# Reading a minibinder's interface with an XRE family regulator

The target, an XRE family transcriptional regulator from Verminephrobacter eiseniae: MMKQRVMDGAGPREKSGQVVADPGLQGVDRFQIKSGLVQAIAWTMQHRSLTQQAMAEISGIARPRLSLALRGDFSQLSERKLMDALTRLGFDIEIKVKRTRKAQGVRQLVLS

The starting binder, a 64-residue miniprotein with three helices: SLEKKLSKLYAKNNFKLRKLVKEESGGKVKSFADQREAIKKVKEKNSDDKEFVAFTEFVLSHIQ

The site spans a helical stretch of the target from V28 to H47, the turn around G72, F91, and the tail from Q108 to S112. Binding was never measured here; every structure and effect comes from a computed prediction.

Each trial makes substitutions in the template, the best binder so far. Residues belong to the binder unless attributed to the target.

## Helix 2, its leading loop and helix 3

Trial 1. What does K30S/Q35I do, in the loop and helix 2?

Result: The predicted effect is positive, and this becomes the template. S30 only grazes target H47, where lysine packed. I35 lies against target W43 as glutamine did, and a nonpolar side chain plausibly suits that indole ring better, though neither substitution is tested alone.

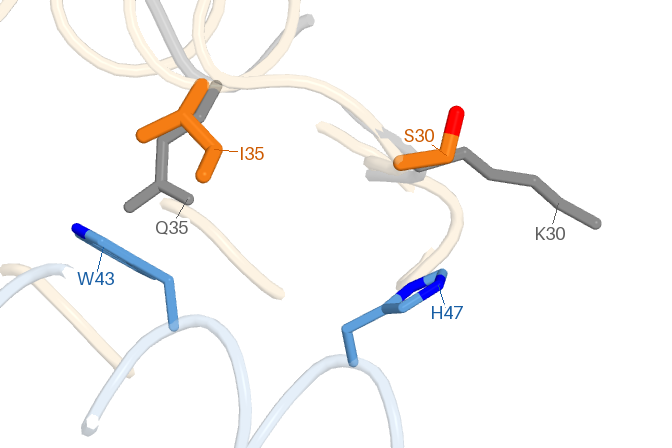
K30S/Q35I beside target W43 and H47, with old side chains gray, new ones orange and target residues blue. In every panel, a dashed line is a polar contact in that particular model; the description keeps to bonds found in a majority of the models.

Trial 2. How does V29I/S61A fare, in the loop and helix 3?

Result: Computed binding goes down, so the template stays. Position 29 keeps its backbone hydrogen bond to target H47. A61 still brushes target Q108 and L109 but loses serine's faint contact with target Q32. These small differences do not clearly explain the decline.

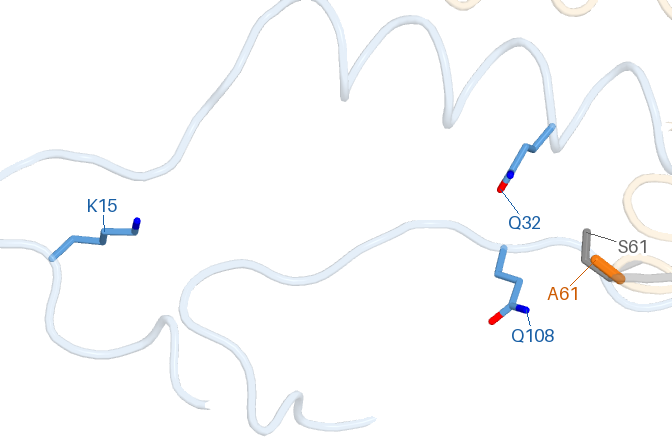
S61A with target Q32 and Q108.

Trial 3. What follows from F32L/F58I, in helices 2 and 3?

Result: The predicted effect is strongly negative. F32 had nestled among target A40, F91, L111 and S112, and F58 against target F31, Q32 and S35. With both rings replaced, the binder has no reliable placement, so the blame cannot be divided.

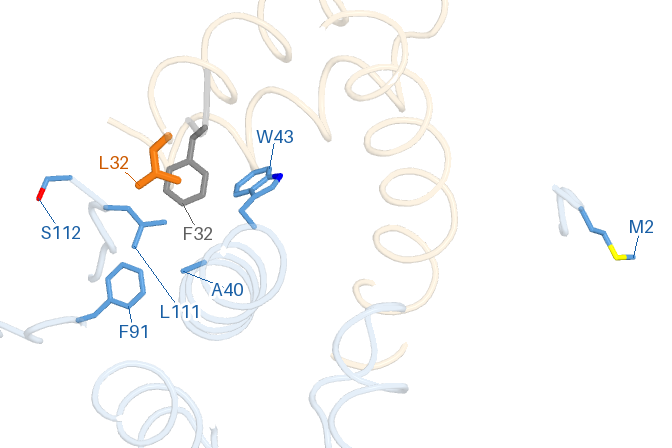
F32L among target A40, W43, F91, L111 and S112.

Trial 4. What about F32A/F55S, in the same helices?

Result: Computed binding goes down sharply, again without a trustworthy pose. Alanine would leave the largely hydrophobic pocket around F32 mostly empty. F55 only skimmed target Q39, but swapping it for serine could weaken the binder's own core.

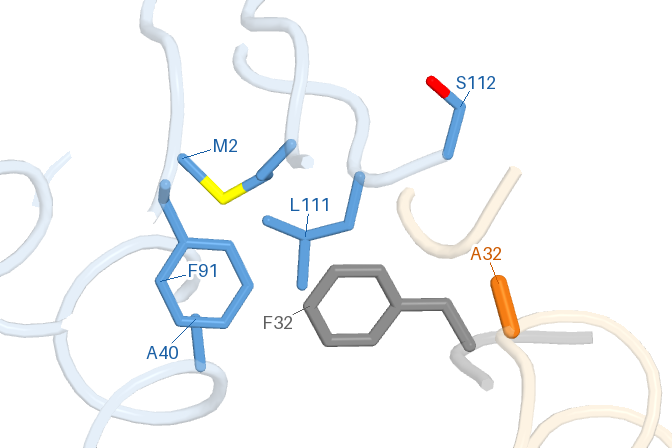
F32A, laid onto the earlier design's pose, near target A40, F91, L111 and S112.

## Helix 3 and the facing helix 1

Trial 5. How does F58L/H62N change things in helix 3?

Result: Computed binding goes up, and both substitutions enter the template. L58 gives up the ring's packing and just reaches target Q32. Histidine 62 had hydrogen-bonded to target Q32 and S35; asparagine bonds to the backbone of Q32, rests on target L109 and keeps the main-chain bond with target L111. Y10 also gains packing against target S35 and Q39, suggesting that the smaller side chains let the binder settle differently.

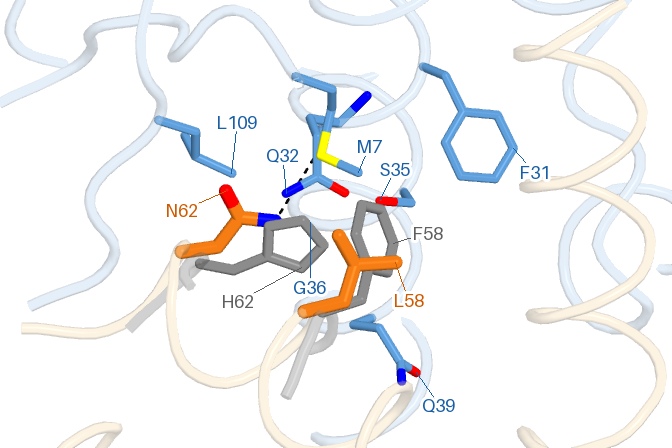
F58L/H62N near target F31, Q32, S35, G36 and L109.

Trial 6. What is the effect of L6F/K22R in helix 1?

Result: It is predicted to be strongly negative. L6 had fitted against target V28 and F31, and K22 against target Q46. Phenylalanine may be too bulky there, but the variant's placement is too uncertain to show a clash or to excuse arginine.

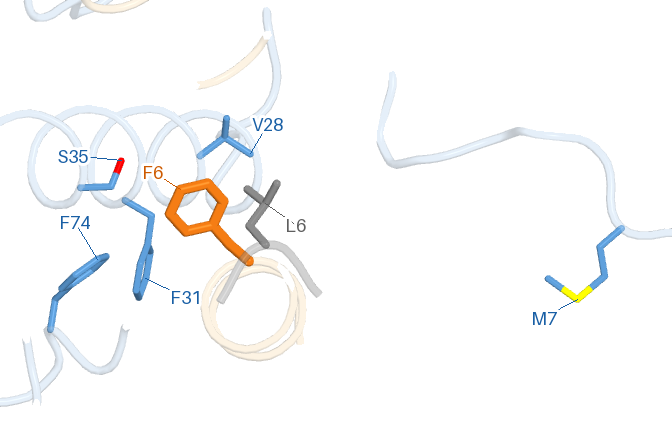
L6F with target V28, F31, S35 and F74.

Trial 7. What happens with N62H alone, in helix 3?

Result: Computed binding goes down steeply, and no dependable pose emerges. This single substitution shows that the template relies on asparagine, whose compact amide may reach the backbone of target Q32 more easily than a ring can. Histidine was accommodated earlier alongside F58, so the preference may depend on its neighbours.

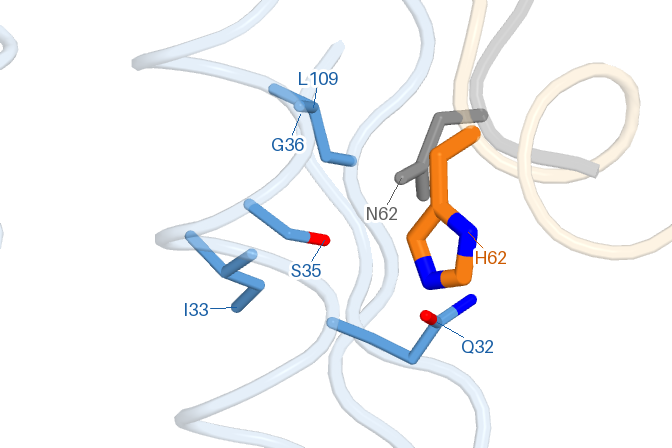
N62H, laid onto the earlier design's pose, beside target Q32, S35, G36 and L109.

## Around target W43 and the tail

Trial 8. Does I35L make a difference in helix 2?

Result: The predicted effect is negative, and isoleucine stays. Leucine still meets target W43, but I39, V59 and I63 all lose their packing on that ring. The two side chains are isomers, so shape probably matters: branching close to the backbone may help the cluster close around the tryptophan.

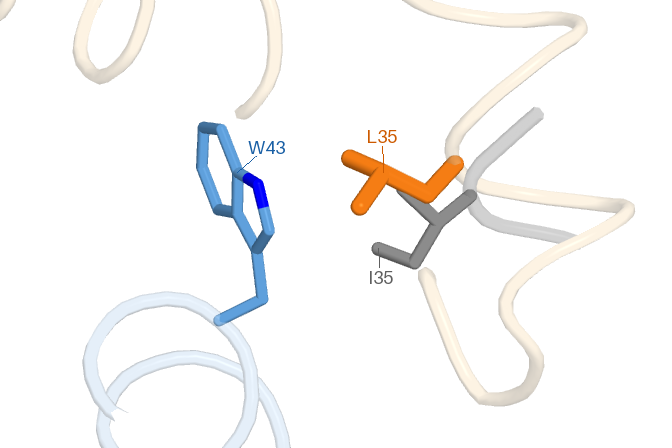
I35L against target W43.

Trial 9. How does K22Q/F32L perform, in helices 1 and 2?

Result: Computed binding goes down a long way. In the template, K22 touches target Q46 and F32 touches target A40, W43, F91, L111 and S112; the variant cannot be placed with confidence. Losing F32 is the likelier cause, since it recurs with different partners.

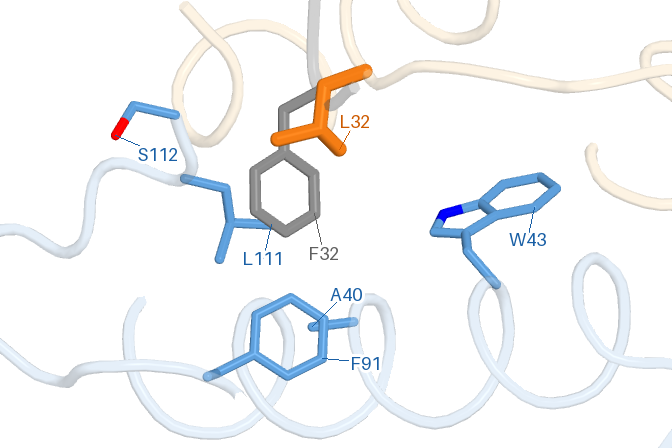
F32L surrounded by target A40, W43, F91, L111 and S112.

Trial 10. What comes of I35W/N62I, in helices 2 and 3?

Result: The pair has a negative predicted effect. W35 extends beyond target W43 to target Q39 and L111. I62 packs against target G36 and L111 and keeps the main-chain bond, but its side chain cannot hydrogen-bond to target Q32. F32 also loses target A40, so the extra hydrophobic contact appears to come at the expense of existing interactions.

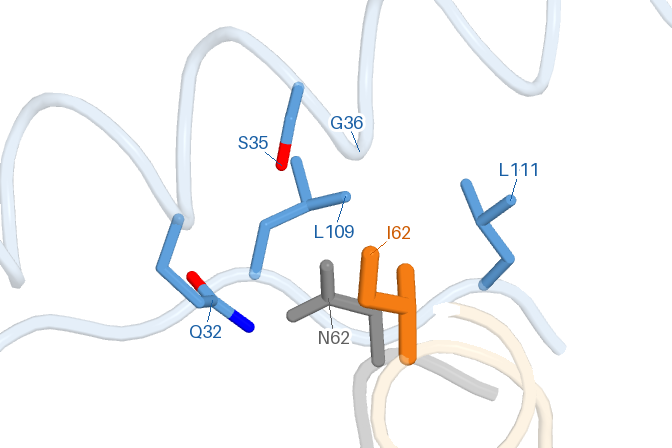
N62I with target Q32, G36, L109 and L111.

## Along helix 1 and at the binder's ends

Trial 11. What does R18M do in the middle of helix 1?

Result: The predicted effect is positive, and M18 joins the template. Arginine had hydrogen-bonded to the backbone of target L70. Methionine instead packs against target A42 and Q46, while its backbone bonds to Q46. A flexible, uncharged chain seems to suit this patch well enough to outweigh losing both arginine's bond and one from the S61 backbone to target Q108.

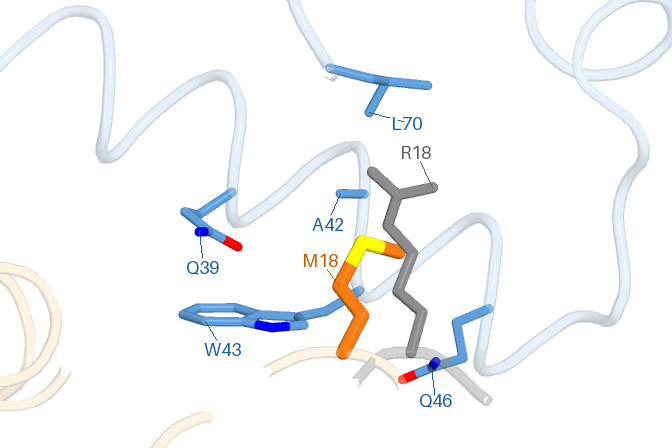
R18M near target A42, W43, Q46 and L70.

Trial 12. How does A11K/K22I fare along the same helix?

Result: Computed binding goes down. K11 reaches target G72, where alanine only grazed target R71, and I22 keeps the contact with target Q46. However, hydrogen bonds from N14, M18 and V29 to target L70, Q46 and H47, respectively, disappear. That loss probably outweighs the new packing and the restored bond from S61 to target Q108.

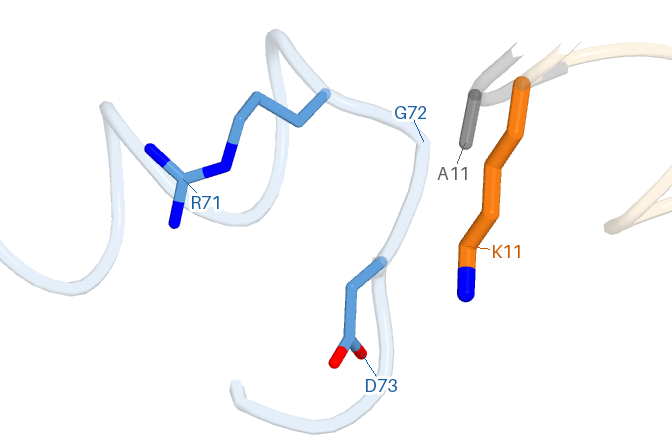
A11K beside target R71, G72 and D73.

Trial 13. What follows from E3D/F55L, in helices 1 and 3?

Result: A large negative effect is predicted. D3 skims target F31 as glutamate did, and L55 loses a marginal contact with target Q39. More tellingly, L58 and S61 both lose hydrogen bonds to target Q32. F55 may help position helix 3, although aspartate, a poorer helix former, could also contribute.

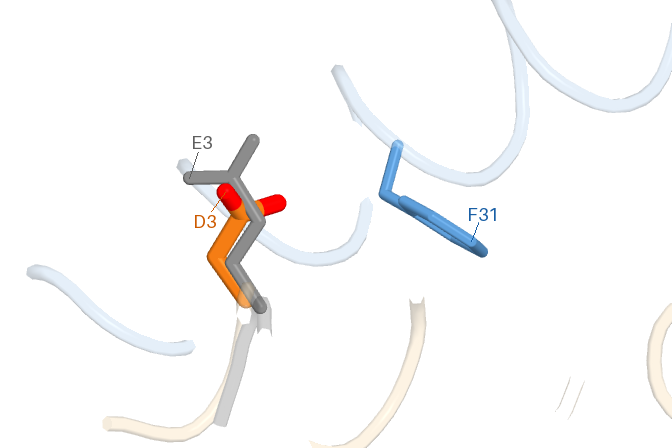
E3D next to target F31.

Trial 14. What about L9N/I63Y, in helix 1 and the C-terminal loop?

Result: Computed binding goes down. Position 9 makes no lasting target contact with either side chain. Y63 hydrogen-bonds to target W43 and packs on target L111, but isoleucine's packing against W43 is gone, as is that of F32. The tryptophan may prefer nonpolar cover, though N9 could be unsettling helix 1.

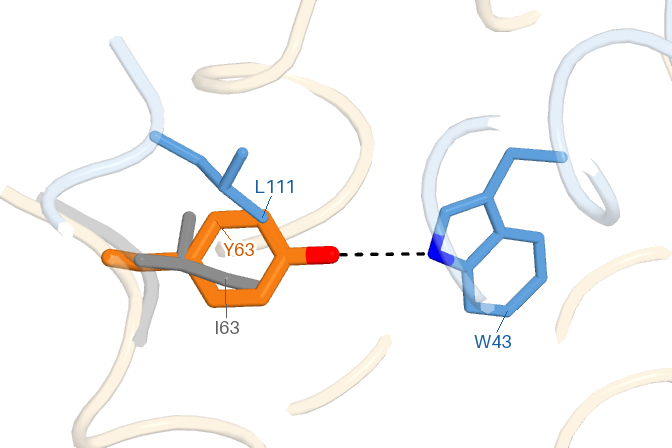
I63Y with target W43 and L111.

Trial 15. How does L2M/L9A behave, early in helix 1?

Result: The predicted effect is strongly negative. M2 lies on target V28 just as leucine did, and A9 stays clear of the target. N14 loses its bond to the backbone of target L70, and Q64 leaves target S112. These contacts hardly explain so large a drop; L9 may support the binder's own fold.

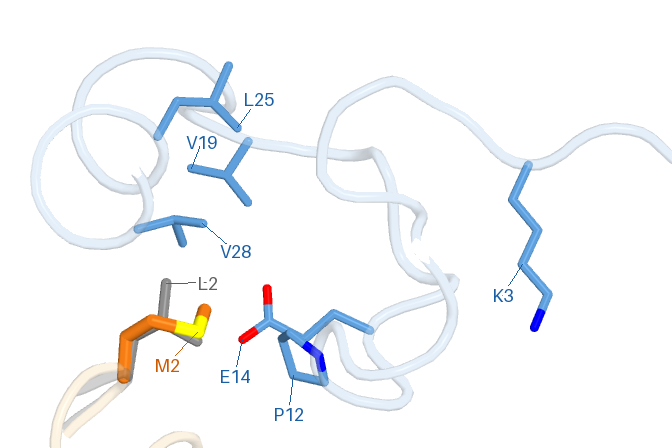
L2M near target L25 and V28.

## The F91 pocket and the contacts of helix 1

Trial 16. What does K22R/F32I do, in helices 1 and 2?

Result: Computed binding goes down sharply. R22 preserves the contact with target Q46. I32 retains target L111 and S112 but no longer packs against target A40, W43 or F91, suggesting that it is too short to span the pocket. The bonds from L58 and S61 to target Q32 also vanish.

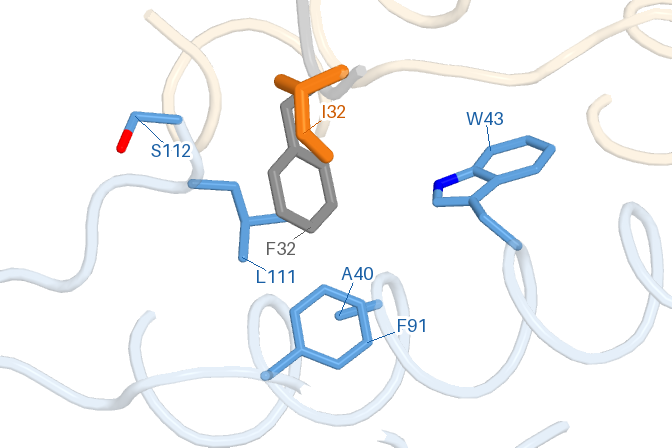
F32I among target A40, W43, F91, L111 and S112.

Trial 17. What is the effect of L2R/M18F in helix 1?

Result: The prediction is negative. R2 stays on target V28 and adds a salt bridge to target D22. F18 keeps target A42 and its backbone bond to target Q46, but shifts its packing from Q46 to target W43. L58 and S61 lose their bonds to target Q32, and an exposed salt bridge may be too weak to compensate.

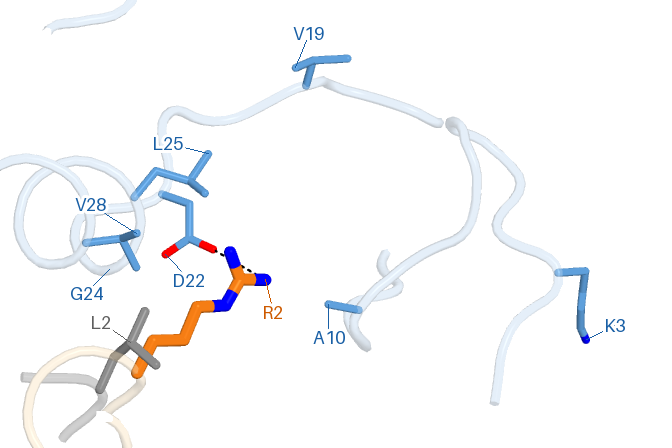
L2R with target D22, L25 and V28.

Trial 18. How does K28S/F32L turn out, in the loop and helix 2?

Result: Computed binding goes down steeply. S28 loses only a faint contact with target H47. L32 holds just target L111 and S112, as isoleucine did, while I39 leaves target W43 and the L58 and S61 bonds to target Q32 break. The missing aromatic ring is again the likely cause.

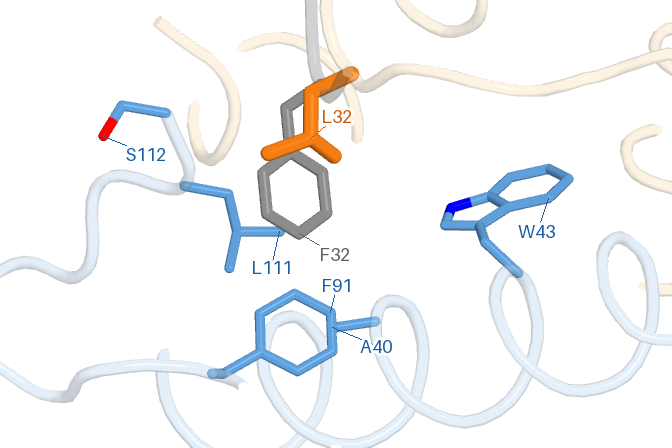
F32L beside target A40, W43, F91, L111 and S112.

## The whole interface

The best design comes from trial 11 and carries R18M/K30S/Q35I/F58L/H62N. Its modelled interface is confident, and it is predicted to bind far better than the starting binder.

Its sequence: SLEKKLSKLYAKNNFKLMKLVKEESGGKVSSFADIREAIKKVKEKNSDDKEFVAFTELVLSNIQ

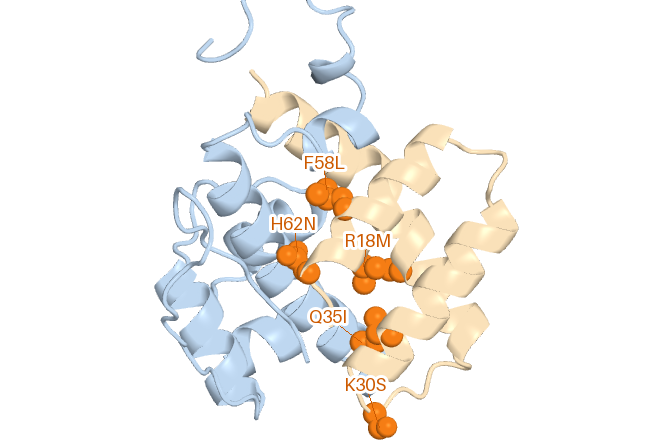
The final complex, with the target pale blue, the binder pale orange and side chains that differ from the start as orange spheres.

The predictions favor phenylalanine at position 32, spanning target A40, W43, F91, L111 and S112. Every smaller replacement accompanied a large computed loss, though always with a second substitution. Target W43 is best served by a nonpolar cluster of I35, I39, V59 and I63, with isoleucine preferred to leucine at 35.

On helix 3, they favor a compact polar asparagine at 62, bonded to the backbone of target Q32, with further bonds to that glutamine from L58 and S61. The main chains of N62 and Q64 pair with target L111.

On helix 1, they favor flexible, nonpolar methionine at 18, against target A42 and Q46. L2 and L6 cover target V28, L6 also meets target F31, and Y10 and N14 hydrogen-bond to target Q39; of these four, Y10 and N14 were never varied.

The predictions argue against shrinking F32, restoring histidine at 62, or adding bulk or charge at the cost of existing hydrogen bonds. They also suggest caution with L9 and F55, which contribute little direct contact but may keep the binder in shape.